# Variants of a nanobody designed against a Halohasta winged-helix protein

The target was the ribonuclease R winged-helix domain-containing protein from Halohasta.

Target sequence: MDCDNETHPTDSPPDETILHLLEEHKALPTDRIAAEIEESIATIRDRLKMMAEVGLIERRETANGDVWLIW

Starting nanobody, numbered sequentially like the target: QVQLVESGGGLVQPGGSLRLSCAASGFIFSRHLSSWVRQAPGEGFEWVSSILSSGTIYDGDSAKGRFTTSRDDAKNTLYLQMSNLQPEDTGVYYCATLLLSASGEPEVSWGQGTQVTVSS

Co-folded model of the target and the binder:
Amino acid sequence: MDCDNETHPTDSPPDETILHLLEEHKALPTDRIAAEIEESIATIRDRLKMMAEVGLIERRETANGDVWLIW
Amino acid sequence: QVQLVESGGGLVQPGGSLRLSCAASGFIFSRHLSSWVRQAPGEGFEWVSSILSSGTIYDGDSAKGRFTTSRDDAKNTLYLQMSNLQPEDTGVYYCATLLLSASGEPEVSWGQGTQVTVSS
């Protein structure tokens, strides 16, 4: 457990793909991003929340769930 | 043990320049998304910029035209070159890195921050 984060080669593989999708589409709901990356909705939601926490993307709540925006 | 240590802050006159550094241990910057974030006194956090593992840089409004983000992979250090600083840029500047533990648990690791004060 102590070496979990030290040299993991896959530590952030979906971030660039997420950002490219948002650049192309401007805004996407969580399930569309998860489908494009072929990851679980829960995993992608957690990652998107972290990216929004630092301000890189914006979380927008809608009647049909969260939509994520870049810039 | 993941650690981020910012440095390079200080007191500078309006129009001046500073170069902030963020030294990392316990992980390799080139494998993660990292960000510069700042907090002015009495305000919330403001995103400054991000750099992806690929080296691609995204700048917030405050950074465009004045700040340059870079990474030195040999030194495992992230930089923020700030120019034409104004009193509005006063605040604590943090580096933050988005990590995924081996258990798959998402986390954001933050440095302690470095104070930037722009005052005449």

All structures and outcomes here are computed predictions, not laboratory measurements.

1. Changing leucine 99 to aspartate produced looser predicted binding than the starting design, the first reference. Leu99, in CDR3, had only grazed target Met50, yet the variant could not be placed reliably. A negative charge may have been unwelcome near that nonpolar side chain.

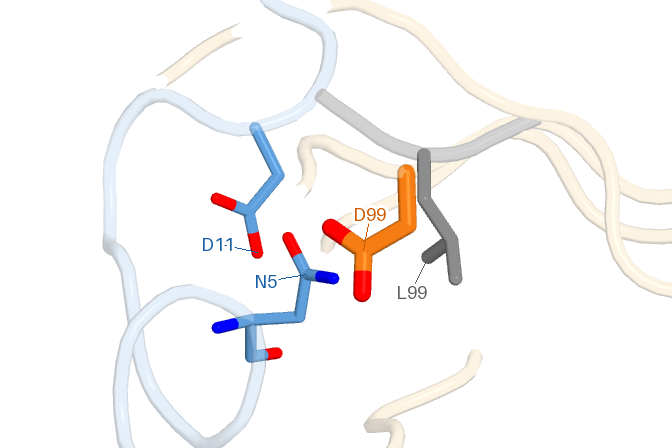
Leucine 99 to aspartate on the reference pose, near target Asn5 and Asp11, with the old side chain gray, the new orange and target residues blue. Here and below, any dashes link polar atoms that lie close in one sampled model; the description keeps to bonds found in a majority of the models.

2. Together, arginine 31 to tyrosine, serine 35 to lysine and leucine 52 to proline weakened predicted affinity. In CDR1, Arg31 had brushed target His8, Pro9 and Asp11, and Ser35 had rested against target Val54. Leu52, in CDR2, had packed against target Glu16 and Leu19. No dependable pose emerged; a buried lysine or a backbone distorted by proline could explain this.

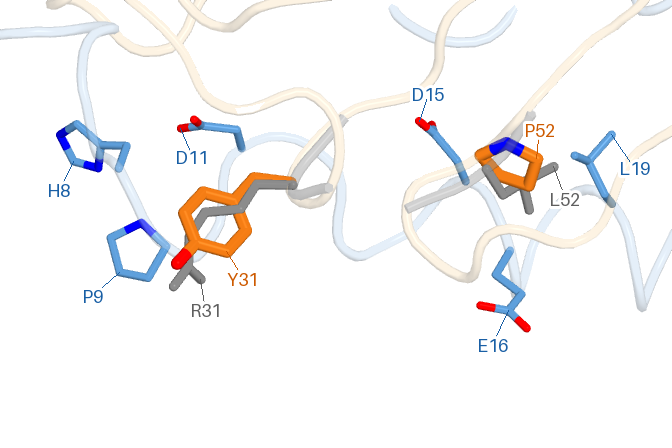
Arginine 31 to tyrosine and leucine 52 to proline on the reference pose, with target His8, Pro9, Asp11, Asp15, Glu16 and Leu19.

3. Histidine 32 to tyrosine, leucine 99 to isoleucine and glutamate 107 to leucine were computed to be positive for binding, and this variant became the reference. Tyr32 gave up histidine's faint contact with target Asp11, while positions 99 and 107 still only skimmed target Met50. The pose shifted, however: framework Val37 now packed against target Val54, and framework Trp110 hydrogen-bonded to target Glu53. Removing an acid near an acidic target may have helped, but no edit was isolated.

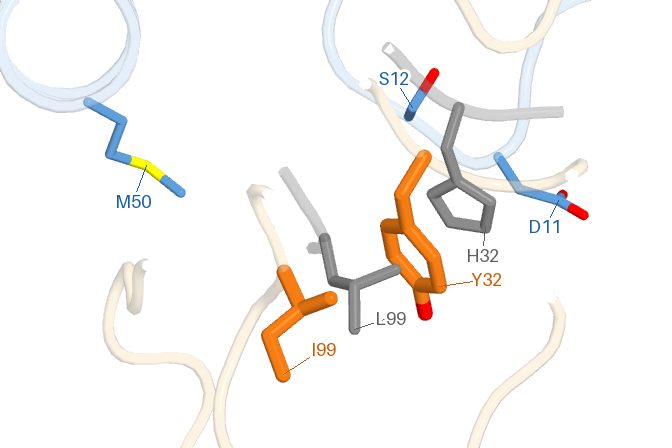
Histidine 32 to tyrosine and leucine 99 to isoleucine, with target Asp11, Ser12 and Met50.

4. For this binder, leucine 100 to threonine with serine 101 to aspartate hindered predicted binding. Neither CDR3 residue had held a persistent target contact in the reference, so lost contacts did not explain the variant's uncertain placement. Repulsion of the added acid was one possibility.

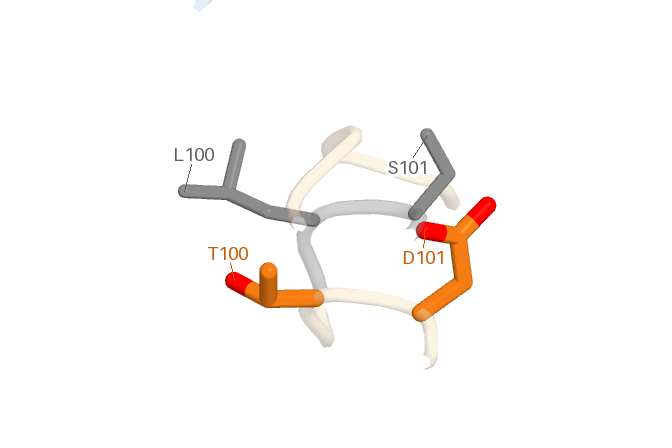
Leucine 100 to threonine and serine 101 to aspartate, with no target residue close enough to draw.

5. When leucine 33 to phenylalanine and leucine 98 to phenylalanine were made, predicted binding fell sharply. Leu33, in CDR1, had packed against target Asp15 and Leu56, and Leu98, in CDR3, against target Met50, Met51 and Val54. The variant had no credible pose. Both sites stayed hydrophobic, suggesting that at least one could not accommodate a rigid ring.

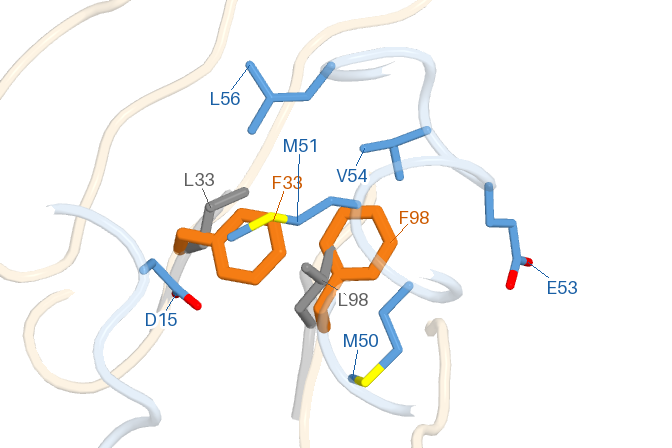
Leucine 33 and leucine 98 to phenylalanine on the reference pose, with target Asp15, Met50, Met51, Glu53, Val54 and Leu56.

6. Proline 106 to glycine likely favored complex formation, by the prediction, and was carried forward. Pro106, in CDR3, had lain against target Asp46 and Met50, whereas glycine kept only a light touch on Met50. Since the pose shifted as local contact shrank, the benefit probably came from a freer backbone that let the binder settle differently.

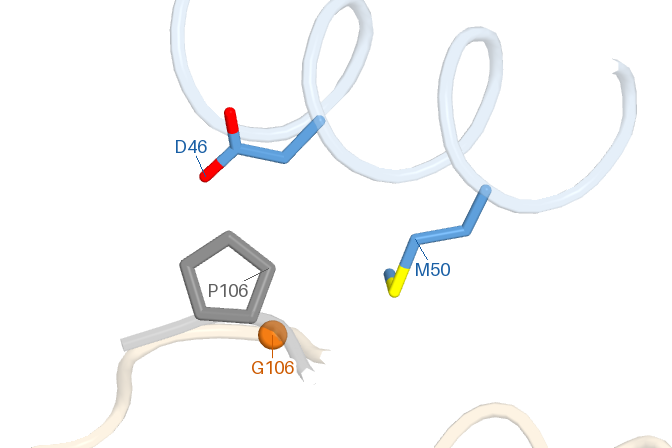
Proline 106 to glycine, with target Asp46 and Met50.

7. Isoleucine 28 to threonine gave predicted binding about equal to that of the reference, which was retained. Neither side chain at this CDR1 position engaged the target consistently. Binder Arg31 gained packing against target Pro9, without evident benefit.

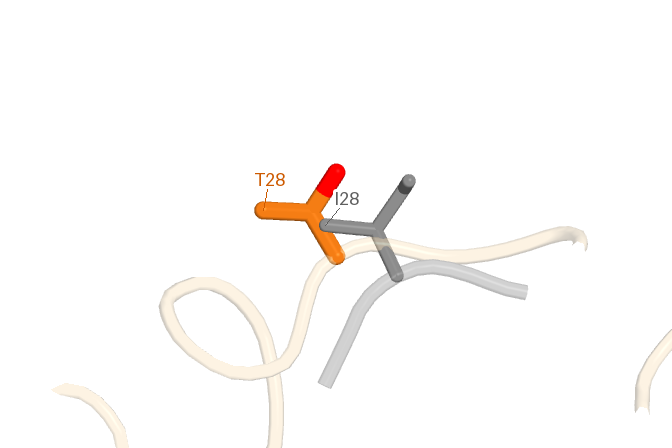
Isoleucine 28 to threonine, with no target residue within drawing range.

8. Serine 35 to glutamate, leucine 52 to isoleucine and tyrosine 58 to serine greatly weakened predicted affinity, leaving no trustworthy pose. Tyr58, in CDR2, had covered target Leu19, Glu23, Leu56 and Ile70 and hydrogen-bonded to Glu23, a span beyond serine's reach. The variant also put a charge where Ser35 had met target Val54, and reshaped the side chain facing target Glu16 and Leu19. The shares of these edits could not be separated.

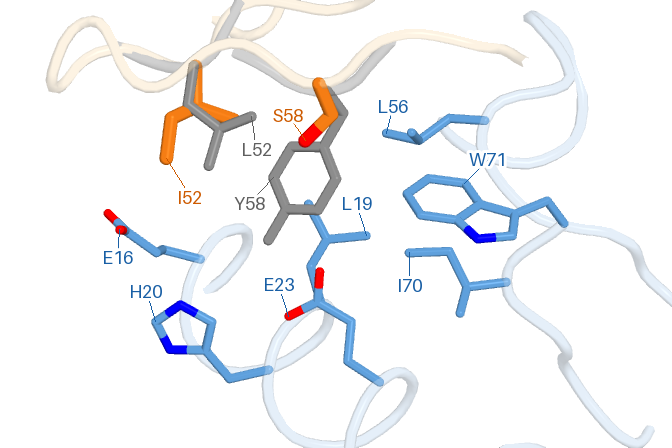
Tyrosine 58 to serine and leucine 52 to isoleucine on the reference pose, with target Glu16, Leu19, His20, Glu23, Leu56, Ile70 and Trp71.

9. Against the reference, valine 108 to histidine was computed to be strongly negative for binding. Val108, in CDR3, had fitted against target Met50 and Glu53; with histidine, the binder's position became uncertain. The site apparently suited a compact aliphatic group better than a larger, polar ring.

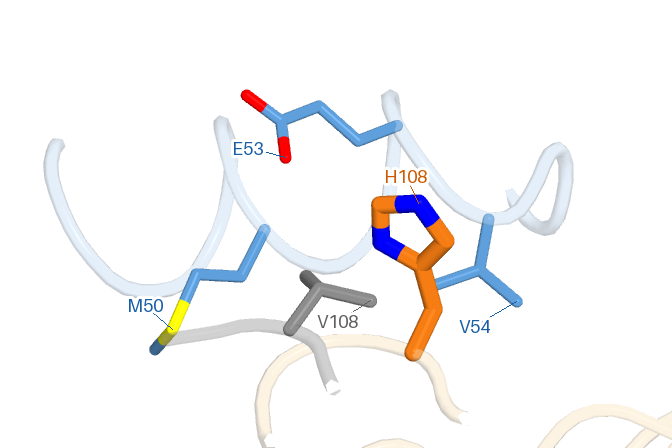
Valine 108 to histidine, with target Met50, Glu53 and Val54.

10. Phenylalanine 29 to isoleucine with leucine 100 to threonine helped predicted binding, making this variant the reference. Position 29, in CDR1, had no lasting target contact before or after, and threonine grazed target Arg47 as leucine had. Binder Trp110 lost its packing against target Glu53, so the contacts did not explain the gain. Threonine's presence here cast suspicion on Asp101 in variant 4, although the background had changed.

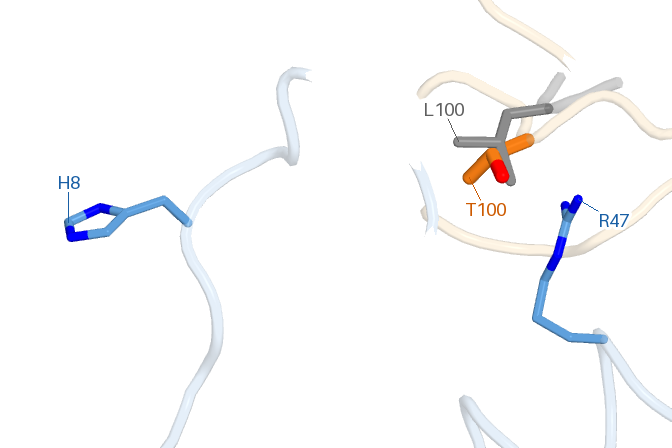
Leucine 100 to threonine, with target His8 and Arg47.

11. With leucine 33 to asparagine, leucine 52 to tyrosine and leucine 107 to methionine, predicted binding dropped steeply, and no pose was well defined. Leu107 had hardly reached target Met50, making the other edits likelier causes. Asparagine put a polar amide where Leu33 had met target Asp15 and Leu56, and tyrosine added bulk beside target Glu16 and Leu19.

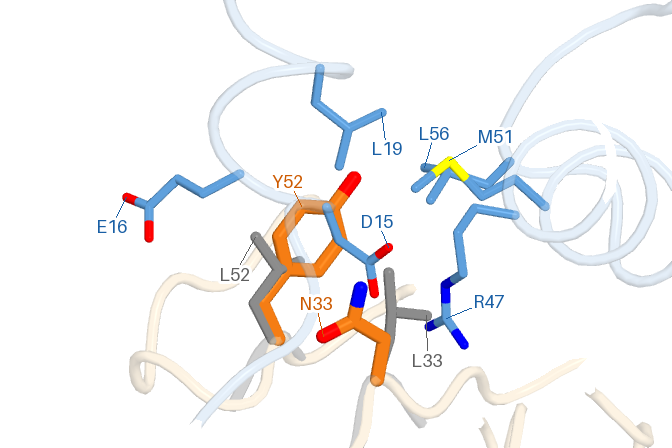
Leucine 33 to asparagine and leucine 52 to tyrosine on the reference pose, with target Asp15, Glu16, Leu19, Arg47, Met51 and Leu56.

12. Serine 50 to threonine, serine 53 to asparagine and leucine 98 to isoleucine were predicted to disfavor complex formation strongly. In CDR2, Thr50 still met target Leu56, while Asn53 lost serine's slight contact with target Ser12. Ile98 kept target Met50 and Met51 but missed Val54, although binder Trp110 regained packing against target Glu53. Branching nearer the backbone at position 50 or 98 may have spoiled a close fit.

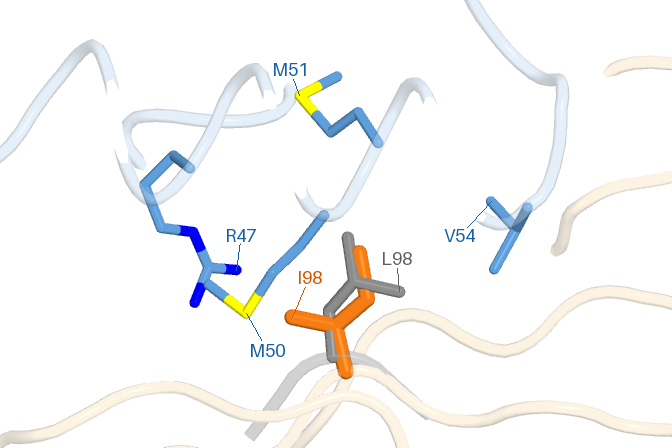
Leucine 98 to isoleucine, with target Arg47, Met50, Met51 and Val54.

13. Serine 50 to glutamine with valine 108 to phenylalanine produced much looser predicted binding and no convincing placement. Both edits enlarged small contact residues, one facing target Leu56 and the other target Met50 and Glu53. Crowding was plausible at either site, and would agree with the histidine result at position 108.

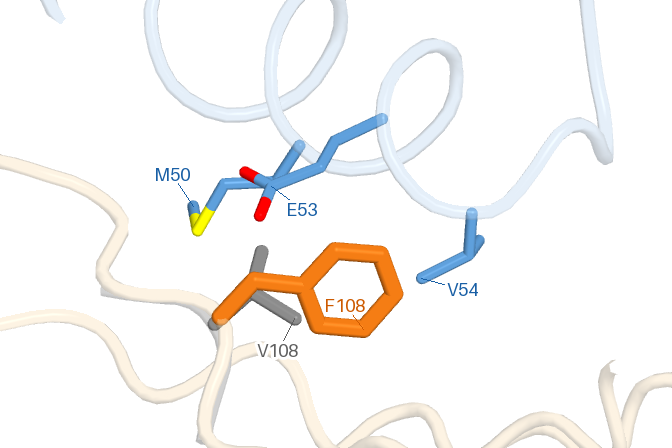
Valine 108 to phenylalanine on the reference pose, with target Met50, Glu53 and Val54.

14. Isoleucine 28 to threonine, repeated on the newer reference, left predicted affinity essentially unchanged and was not kept. Again neither residue made a stable target contact, consistent with a position outside the interface.

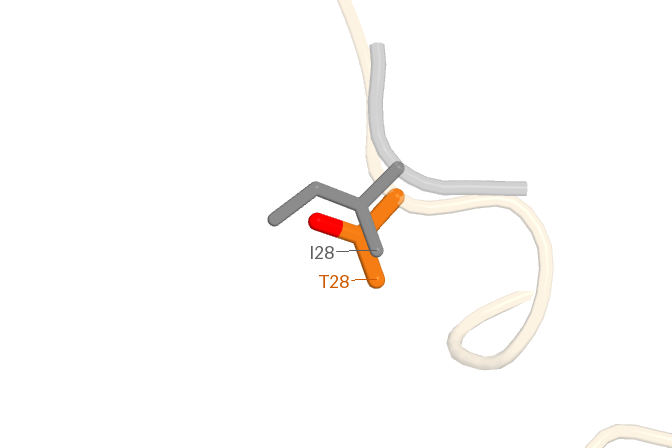
Isoleucine 28 to threonine, with no target residue near enough to appear.

15. Leucine 33 to arginine was computed to be markedly negative for binding. Leu33 had lain against target Asp15 and Leu56. Arginine might in principle have paired with the aspartate, but no reliable complex formed in the prediction. Leucine's size and nonpolar surface seemed to matter more than a possible salt bridge.

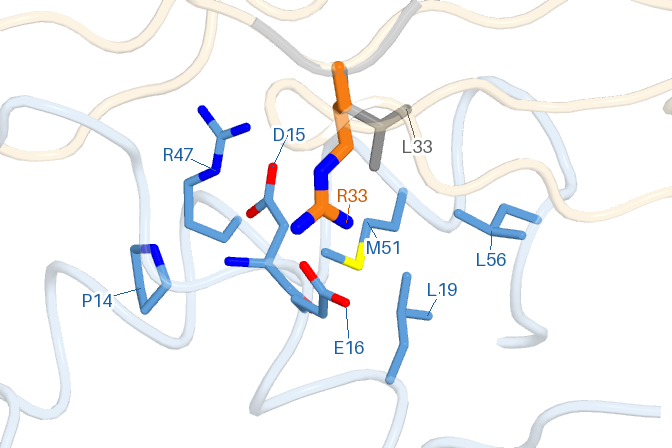
Leucine 33 to arginine on the reference pose, with target Pro14, Asp15, Glu16, Leu19, Arg47, Met51 and Leu56.

16. For this binder, serine 50 to aspartate severely hindered predicted binding, and the pose became indeterminate. Ser50 had sat against target Leu56, where a larger, charged group would probably have had to shed water without finding a partner.

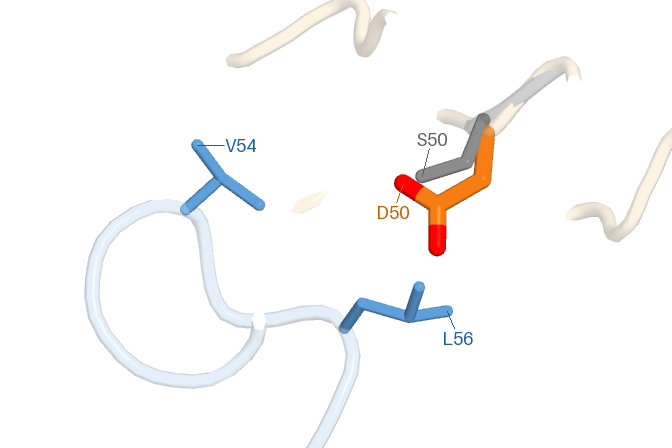
Serine 50 to aspartate on the reference pose, with target Val54 and Leu56.

17. When serine 50 to glycine, leucine 52 to isoleucine and threonine 56 to serine were made in CDR2, predicted binding stayed about level, and the reference stood. Gly50 no longer held target Leu56, Ile52 kept target Glu16 but lost Leu19, and Ser56 lacked threonine's hydrogen bond to Glu16. Binder Leu33 and Ser35 lost packing against target Leu56 and Val54 respectively, and Tyr58 lost its bond to target Glu23. A new hydrogen bond from binder Thr100 to target Arg47 may have partly compensated.

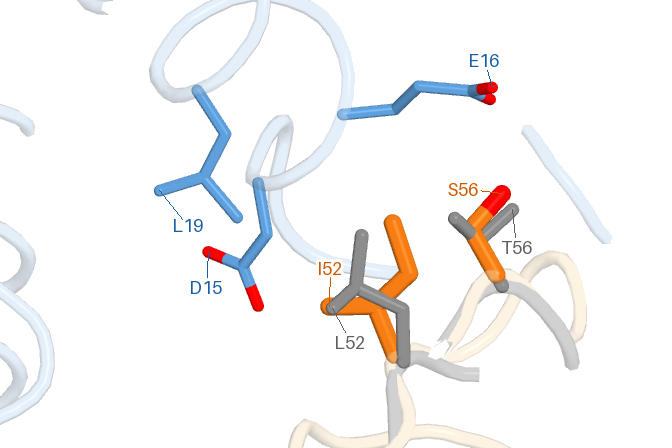
Leucine 52 to isoleucine and threonine 56 to serine, with target Asp15, Glu16 and Leu19.

18. Serine 50 to asparagine was predicted to disfavor complex formation heavily. Asn50 itself still touched target Leu56, but binder Leu33 and Tyr58 both lost that residue, and framework Trp47 lost target Val54. The larger side chain apparently propped the surfaces apart, consistent with the poor predictions for every variant that enlarged this position.

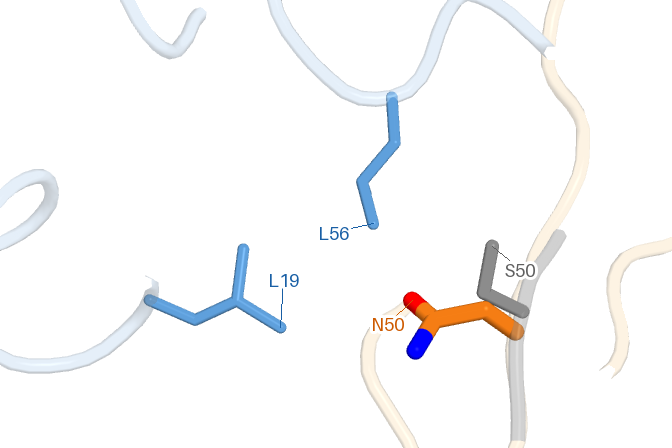
Serine 50 to asparagine, with target Leu19 and Leu56.

The best design was variant 10, with a confidently modelled interface and far better predicted binding than the start. It carried phenylalanine 29 to isoleucine, histidine 32 to tyrosine, leucine 99 to isoleucine, leucine 100 to threonine, proline 106 to glycine and glutamate 107 to leucine.

Final sequence: QVQLVESGGGLVQPGGSLRLSCAASGFIISRYLSSWVRQAPGEGFEWVSSILSSGTIYDGDSAKGRFTTSRDDAKNTLYLQMSNLQPEDTGVYYCATLITSASGEGLVSWGQGTQVTVSS

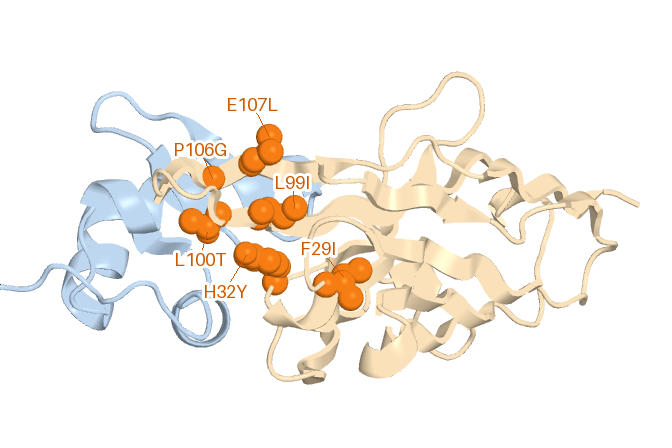
The final complex, with the target pale blue, the binder pale orange and side chains differing from the start as orange spheres.

The predictions favored close, largely nonpolar coverage of target Leu19, Met50, Met51, Val54 and Leu56. The binder supplied this with leucines at 33, 52 and 98, compact Val108, framework Val37 and Trp47, and small, uncharged serines at 35 and 50. Around this patch, target acids accepted hydrogen bonds: Glu16 from binder Ser54 and Thr56, Glu23 from the broadly packed Tyr58, and Glu53 from Trp110. Some of these contacts were dispensable, as variant 17 showed.

The gains came from editing the margins while preserving that core, and only glycine at 106 was shown to help alone. The predictions argued against enlarging binder position 50, placing rings at 108, replacing Leu33 with arginine or adding aspartate at 99. Less certainly, because the edits came in groups, they discouraged charge at 35 or 101 and replacement of Tyr58 or Leu98.